# Reading the interface between a minibinder and a MaoC-like protein

Target, a MaoC-like domain-containing protein from Paenibacillus: MEKKITMEAIRLFAAASGDAAAFHTDPEAAKAAGFKGPVAHGMYIMGIAHSMYLSQHSEQWIKSSRMRFMKPAWADTVARFDYDCANHEIQVTVIGENGETLANGSFSVGGKVDDL

Starting minibinder, 94 residues: MTQEEKADLVVELFERGRKVRKELLEEDGGLSEEEVQERVTKALLKHIDSLSKLSDEDKEDIKKLLLEIRARGKVTVTIKKFKDGSEETTLEIN

Backbone model:
Amino acid sequence: MEKKITMEAIRLFAAASGDAAAFHTDPEAAKAAGFKGPVAHGMYIMGIAHSMYLSQHSEQWIKSSRMRFMKPAWADTVARFDYDCANHEIQVTVIGENGETLANGSFSVGGKVDDL
Amino acid sequence: MTQEEKADLVVELFERGRKVRKELLEEDGGLSEEEVQERVTKALLKHIDSLSKLSDEDKEDIKKLLLEIRARGKVTVTIKKFKDGSEETTLEIN
């Protein structure tokens, strides 16, 4: 499954989470920090992995999650989220436009949390 | 709210909680874990109330979800740095 990581989405997440470190939202600040451009928050990438999975498994909910971030997810690039599902344990690999692995992780799922 | 929308909001709230916790400890490093958790929870509930695009029903649903997650005992967001420069984020709900 693919998701375009837009500068607009990064800025919205920064505002909503209150984590507005400049290297996420400002190209010059990202360059000063040693990045070639603004970088998505790791938690935003984890959130995409969860929400895209749940969009196709609406009866489930996330119990735990772990993700290791090896390379930056750059603003205005497309990331591919590859899922491998076994025994309520979901493996996810996040792949950049050049085929490089940006992140990998796993999350466990179970029954839906009661919404009332 | 759909499960997808709830999942997006939950990670936003957890990241906000991590930031609030950091700021509280920088201001007063003598706070107990119980005091920090209580203040973080209160700040997140207040933030949910400020989300004007959510209906009152949706606000109450998200508050209930947040409180149920935190009442399971331990909600942990940890970041681990490795020698190769990579980072691992763990979200546990026990």

The site combines a helical face with the edge of a sheet. The binder's first helix lies across the helical face, meeting target Phe13, Ala16 and Ser17 on one side and target Met43, Gly47 and Ser51 on the other, with target Trp61 near its beginning. The binder's second strand pairs through backbone hydrogen bonds with target Ser65, Met67 and Phe69.

Every structure and every effect on binding described here comes from computation, not from measurement. Each mutant is compared with the reference, the best design so far, and a change is carried forward only if predicted binding is stronger.

## The helical face and its borders

E12R puts a long, positive side chain in the binder's first helix, where Glu12 rests against target Phe13 and Ala16. Predicted binding is weaker, and the starting design remains the reference. The mutant cannot be placed reliably on the target, so there are no new contacts to interpret. Arginine may be too bulky for this spot, or its charge may be unsuitable.

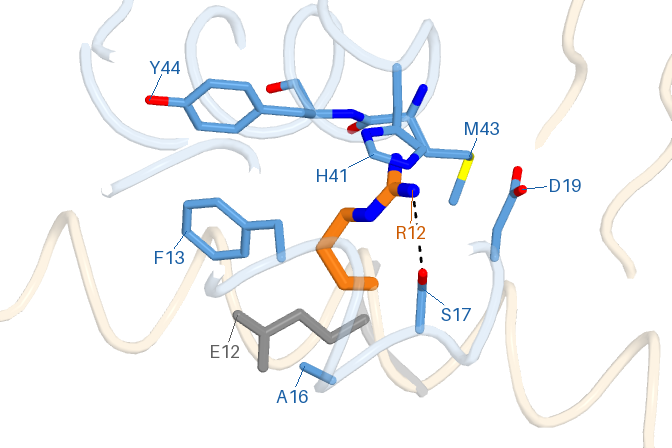
E12R is shown with the old side chain in gray, the new one in orange and target residues, including Phe13, Ala16 and Ser17, in blue. The close-ups each come from a single predicted structure, whose polar contacts are dashed; a bond that most other predictions lack is treated as absent in the text.

In the binder's third helix, L65I alters the branching of a leucine that touches target Val113. Predicted binding is about the same, so Leu65 stays. Isoleucine also reaches Val113, while elsewhere binder Ala7 loses touch with target Ser51. Either hydrophobic shape seems adequate here.

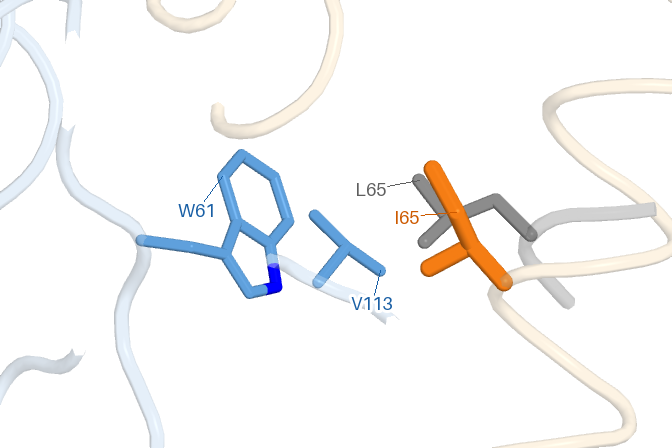
L65I is shown with target Trp61 and Val113.

A7Y introduces a large aromatic ring in the first helix, where binder Ala7 sits against target Ser51 and Trp61. Predicted binding is far stronger, and this mutant becomes the reference. Tyr7 lies against target Gly47, His50, Ser51 and Leu54, and hydrogen-bonds to His50. Glycine and serine leave room on a helix surface, and the ring probably fills that room while its hydroxyl finds a polar partner.

The whole binder also shifts. Its Glu4 gains a hydrogen bond to target Ser55, and its Asp8 meets target Phe13 and Tyr44. Meanwhile binder Lys6 and Val10 leave target Trp61, and binder Gln3 loses its bond to the backbone of target Gln60. Some of the benefit may therefore come from the new seating.

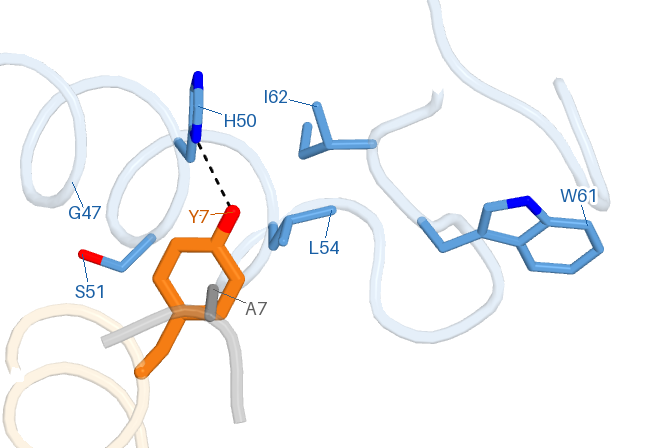
A7Y is shown among target Gly47, His50, Ser51, Leu54 and Trp61.

K53Q removes the charge from a binder loop residue, Lys53, that has no consistent contact with the target. The result is stronger predicted binding, and the change is kept. Gln53 settles against target Leu12. A neutral amide is plausibly easier than a charged amine to hold beside this hydrophobic side chain.

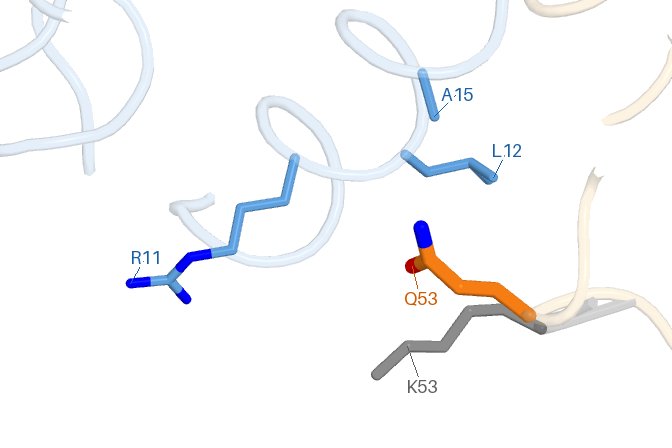
K53Q is shown with target Arg11, Leu12 and Ala15.

## The paired strands

E88D shortens an acidic side chain on the binder's second strand, where Glu88 lies along target Arg66 and forms a salt bridge with it. Predicted binding hardly moves, and the reference keeps glutamate. Asp88 pairs with target Arg68 instead, while binder Thr90 comes into contact with Arg66. Exchanging one arginine partner for its neighbor appears to be an even trade.

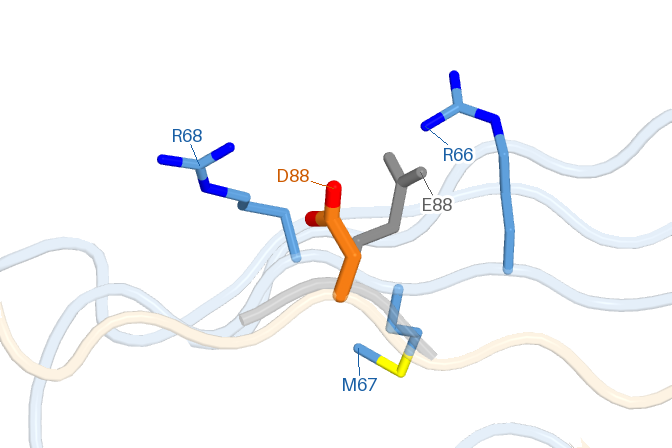
E88D is shown beside target Arg66, Met67 and Arg68.

Farther along the strand, I93L replaces an isoleucine whose backbone hydrogen-bonds to that of target Lys63. This mutant has weaker predicted binding and is set aside. Leu93 keeps the backbone bond and adds contact with target Ile62, and binder Leu91 now reaches target Met46, so the contacts do not explain the loss. One possibility is that isoleucine, which branches close to the backbone, supports the strand shape better.

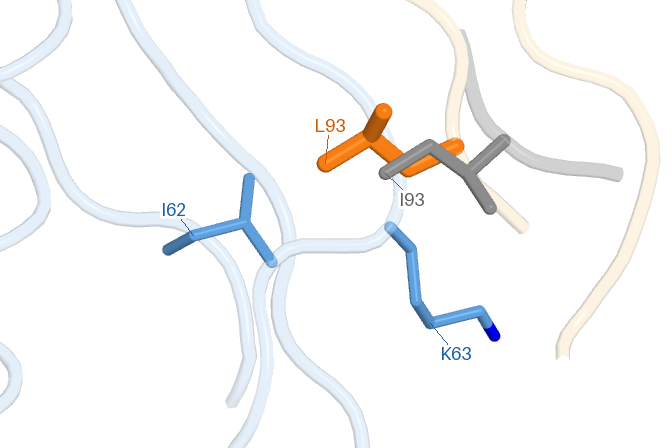
I93L is shown with target Ile62 and Lys63.

## Around target Ala16, Ser17 and Met43

L51I reshapes a binder loop leucine that covers target Ala15 and Ala16. There is no clear difference in predicted binding, and Leu51 remains. Ile51 touches Ala16 but not Ala15, and binder Asp8 gains contact with target Gly47. This patch of small side chains apparently accepts either isomer.

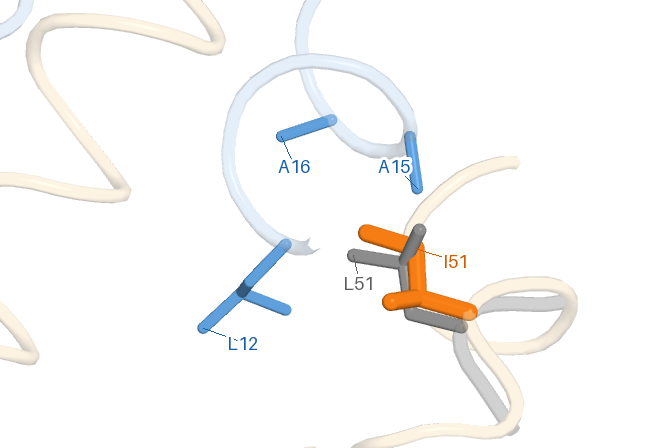
L51I is shown near target Leu12, Ala15 and Ala16.

E15G removes the side chain of binder Glu15, which leans on target Met43 from the first helix. Predicted binding becomes stronger, making this the new reference. Gly15 only grazes Met43. Binder Glu12 also loses a hydrogen bond to target Ser17, and binder Thr89 loses contact with Met43, so added contacts cannot account for the gain.

Removing an unfavorable charge is a plausible reason. The glutamate sits against a hydrophobic methionine, and in the starting design it also lies close to the like-charged target Asp19. Since glycine usually destabilizes helices, the result may say more about losing glutamate than about gaining glycine.

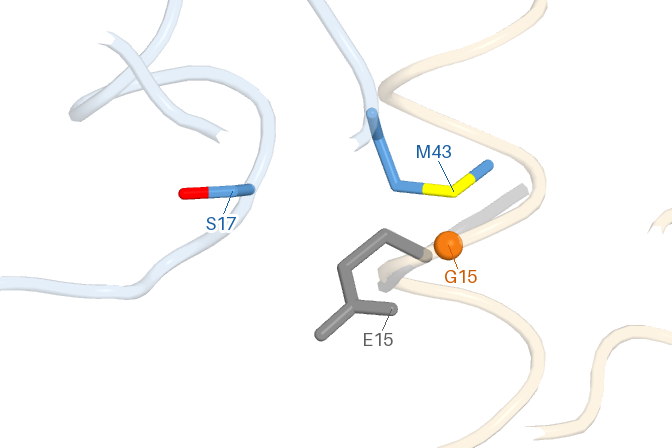
E15G is shown with target Ser17 and Met43.

Next door, R16Y puts an aromatic ring in place of binder Arg16, which rests on target Ser17. Predicted binding is essentially unchanged, so arginine is retained. Tyr16 spans target Ser17 and Gly18, binder Glu12 meets target Ala16, and binder Lys19 bonds to the backbone of Ser17. A longer set of contacts does not necessarily make a better interface.

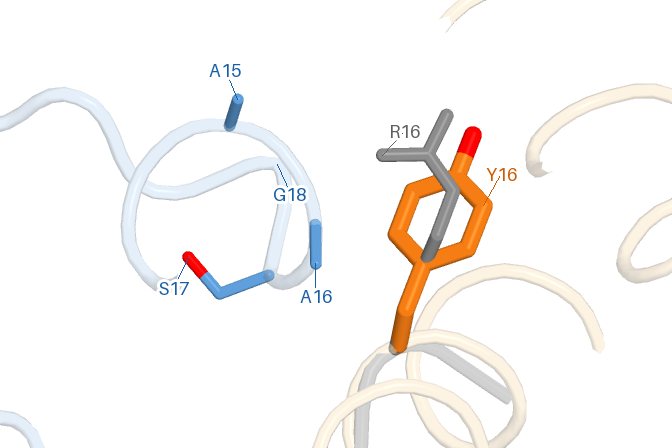
R16Y is shown alongside target Ala15, Ala16, Ser17 and Gly18.

## Target Trp61 and the helix bearing Ser51

R72D reverses the charge and shortens the side chain of binder Arg72, which extends from the third helix to lie against target Trp61. Predicted binding is far weaker, and the change is dropped. Asp72 makes no lasting contact with the target. It is probably too short to cover the tryptophan, and a carboxylate is a poor partner for an electron-rich ring face.

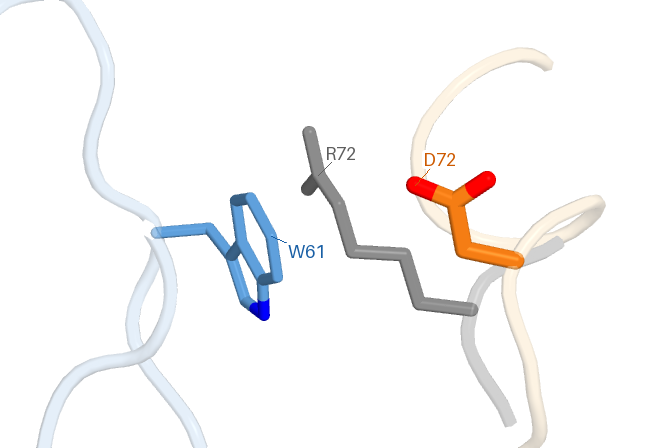
R72D is shown with target Trp61.

D8E lengthens an acid in the first helix. Binder Asp8 touches target Phe13, Tyr44, Gly47 and Ile48, and hydrogen-bonds to target Ser51 and the Ile48 backbone. Predicted binding stays about level, leaving Asp8 in place. Glu8 keeps those neighbors and the Ser51 bond, and it forms a salt bridge with target Lys3, but the backbone bond disappears. The gain and the loss may cancel.

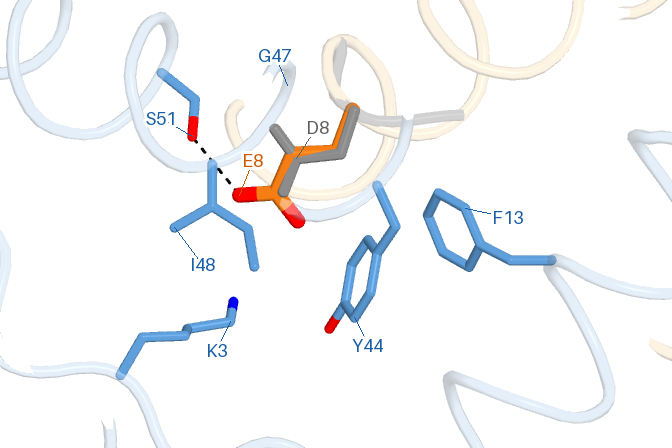
D8E is shown among target Lys3, Phe13, Tyr44, Ile48 and Ser51.

R72M offers a long, uncharged replacement for the binder arginine that lies on target Trp61. Mutant and reference have similar predicted binding, so Arg72 stays. Met72 preserves the contact with the ring. Read together with R72D, this suggests that the position needs enough reach and surface to cover tryptophan, and that positive charge is optional.

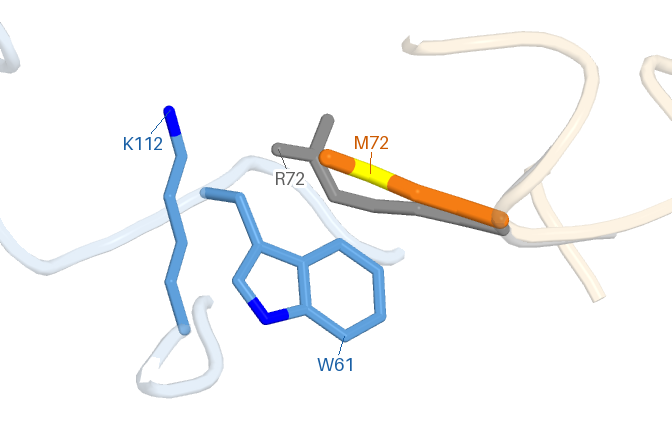
R72M is shown with target Trp61 and Lys112.

## Across the sheet edge and the helical face

L91S places a small polar residue in the second strand, where binder Leu91 pairs backbone to backbone with target Ser65. Predicted binding weakens, and leucine is kept. Ser91 makes the same backbone bond, so the contacts offer no explanation. Leucine may help by supporting the binder's own fold or by shielding the paired strands from water.

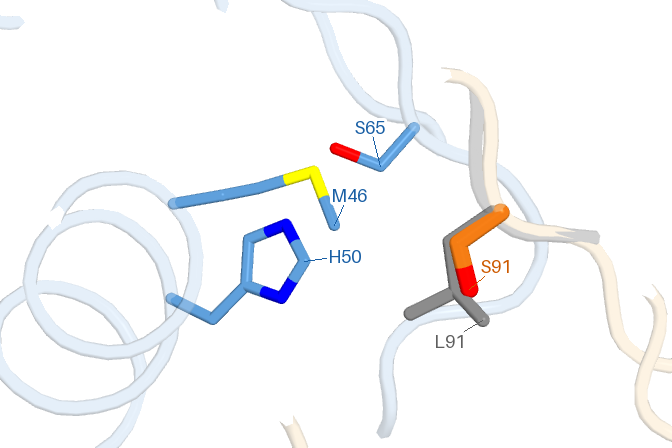
L91S is shown near target Met46, His50 and Ser65.

E12A trims binder Glu12, which in the current reference touches target Phe13, Ser17 and His41 and hydrogen-bonds to the backbone of target Tyr44. Predicted binding is stronger, and the change joins the reference. Ala12 nestles against target Phe13, Ala16 and Ser17. Binder Val11 and Thr89 gain contact with target Met43, and binder Lys19 bonds to the backbone of target Gly18. In exchange, binder Asp8 and Leu9 leave Phe13, and Leu9 also leaves Ala16.

A methyl group probably lets the helices fit together without the cost of burying a charge. That reading also agrees with E12R, although the arginine is tested in an earlier reference.

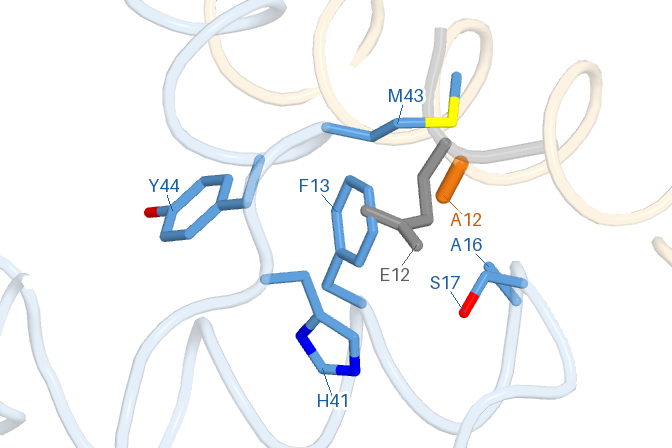
E12A is shown among target Phe13, Ala16, Ser17, His41 and Tyr44.

T89I makes a second-strand residue more hydrophobic. Binder Thr89 touches target Met43 and Met46 and pairs with the backbone of target Met67. The effect on predicted binding is negligible, and threonine remains. Ile89 keeps these interactions and extends to target Gly42 and Phe69, while binder Glu87 also settles against Phe69. Both side chains branch near the backbone and suit a strand, which may matter more than the extra coverage.

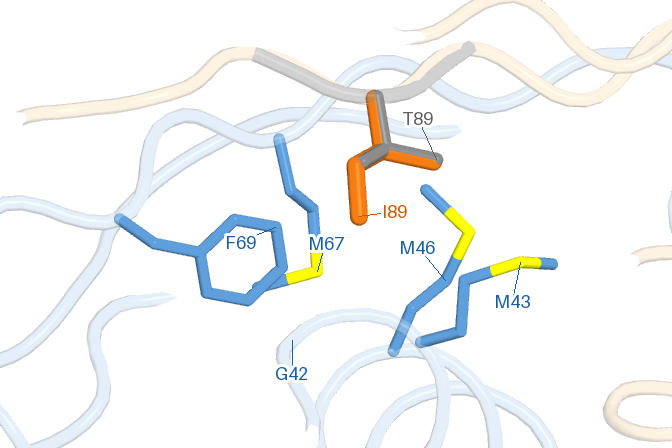
T89I is shown with target Gly42, Met43, Met46, Met67 and Phe69.

L13F enlarges binder Leu13, a first-helix residue that only brushes target Ala16. Predicted binding is much as before, and the change is not adopted. Phe13 makes fuller contact with Ala16, but an alanine probably offers too little surface for this to matter.

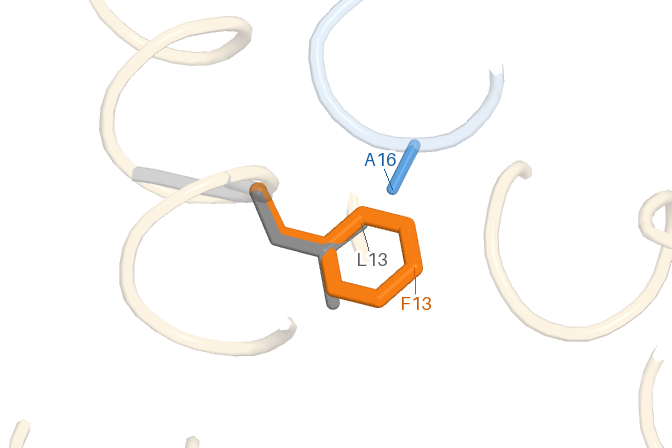
L13F is shown beside target Ala16.

## The whole interface

The best design carries A7Y+E12A+E15G+K53Q. Its predicted binding is far stronger than that of the starting design, and its interface is modelled with confidence.

Final sequence: MTQEEKYDLVVALFGRGRKVRKELLEEDGGLSEEEVQERVTKALLKHIDSLSQLSDEDKEDIKKLLLEIRARGKVTVTIKKFKDGSEETTLEIN

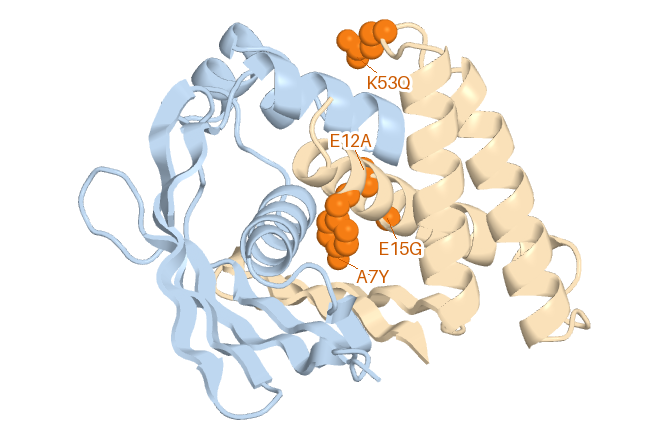
The final complex is shown with the target in pale blue, the binder in pale orange and the side chains that differ from the start as orange spheres.

On the helical face, the predictions favor matching side-chain size to the available room. Binder position 7 benefits greatly from tyrosine, which covers the target surface from Gly47 to Leu54 and bonds to His50. Position 12 does best with a small, uncharged residue against target Phe13, Ala16 and Ser17, and position 15 does better without glutamate beside target Met43. Either acid at binder position 8 can bond to target Ser51, and neutral glutamine is preferred to lysine at position 53, beside target Leu12.

Along the sheet, the predictions favor a long side chain, arginine or methionine, at binder position 72 to cover target Trp61. The binder's second strand pairs with the target backbone through positions 87, 89, 91 and 93. It accepts threonine or isoleucine at 89 and fares best with leucine at 91 and isoleucine at 93, while either acid at 88 finds a target arginine. The binder residues to avoid, according to these predictions, are arginine at 12, serine at 91, leucine at 93 and, above all, aspartate at 72.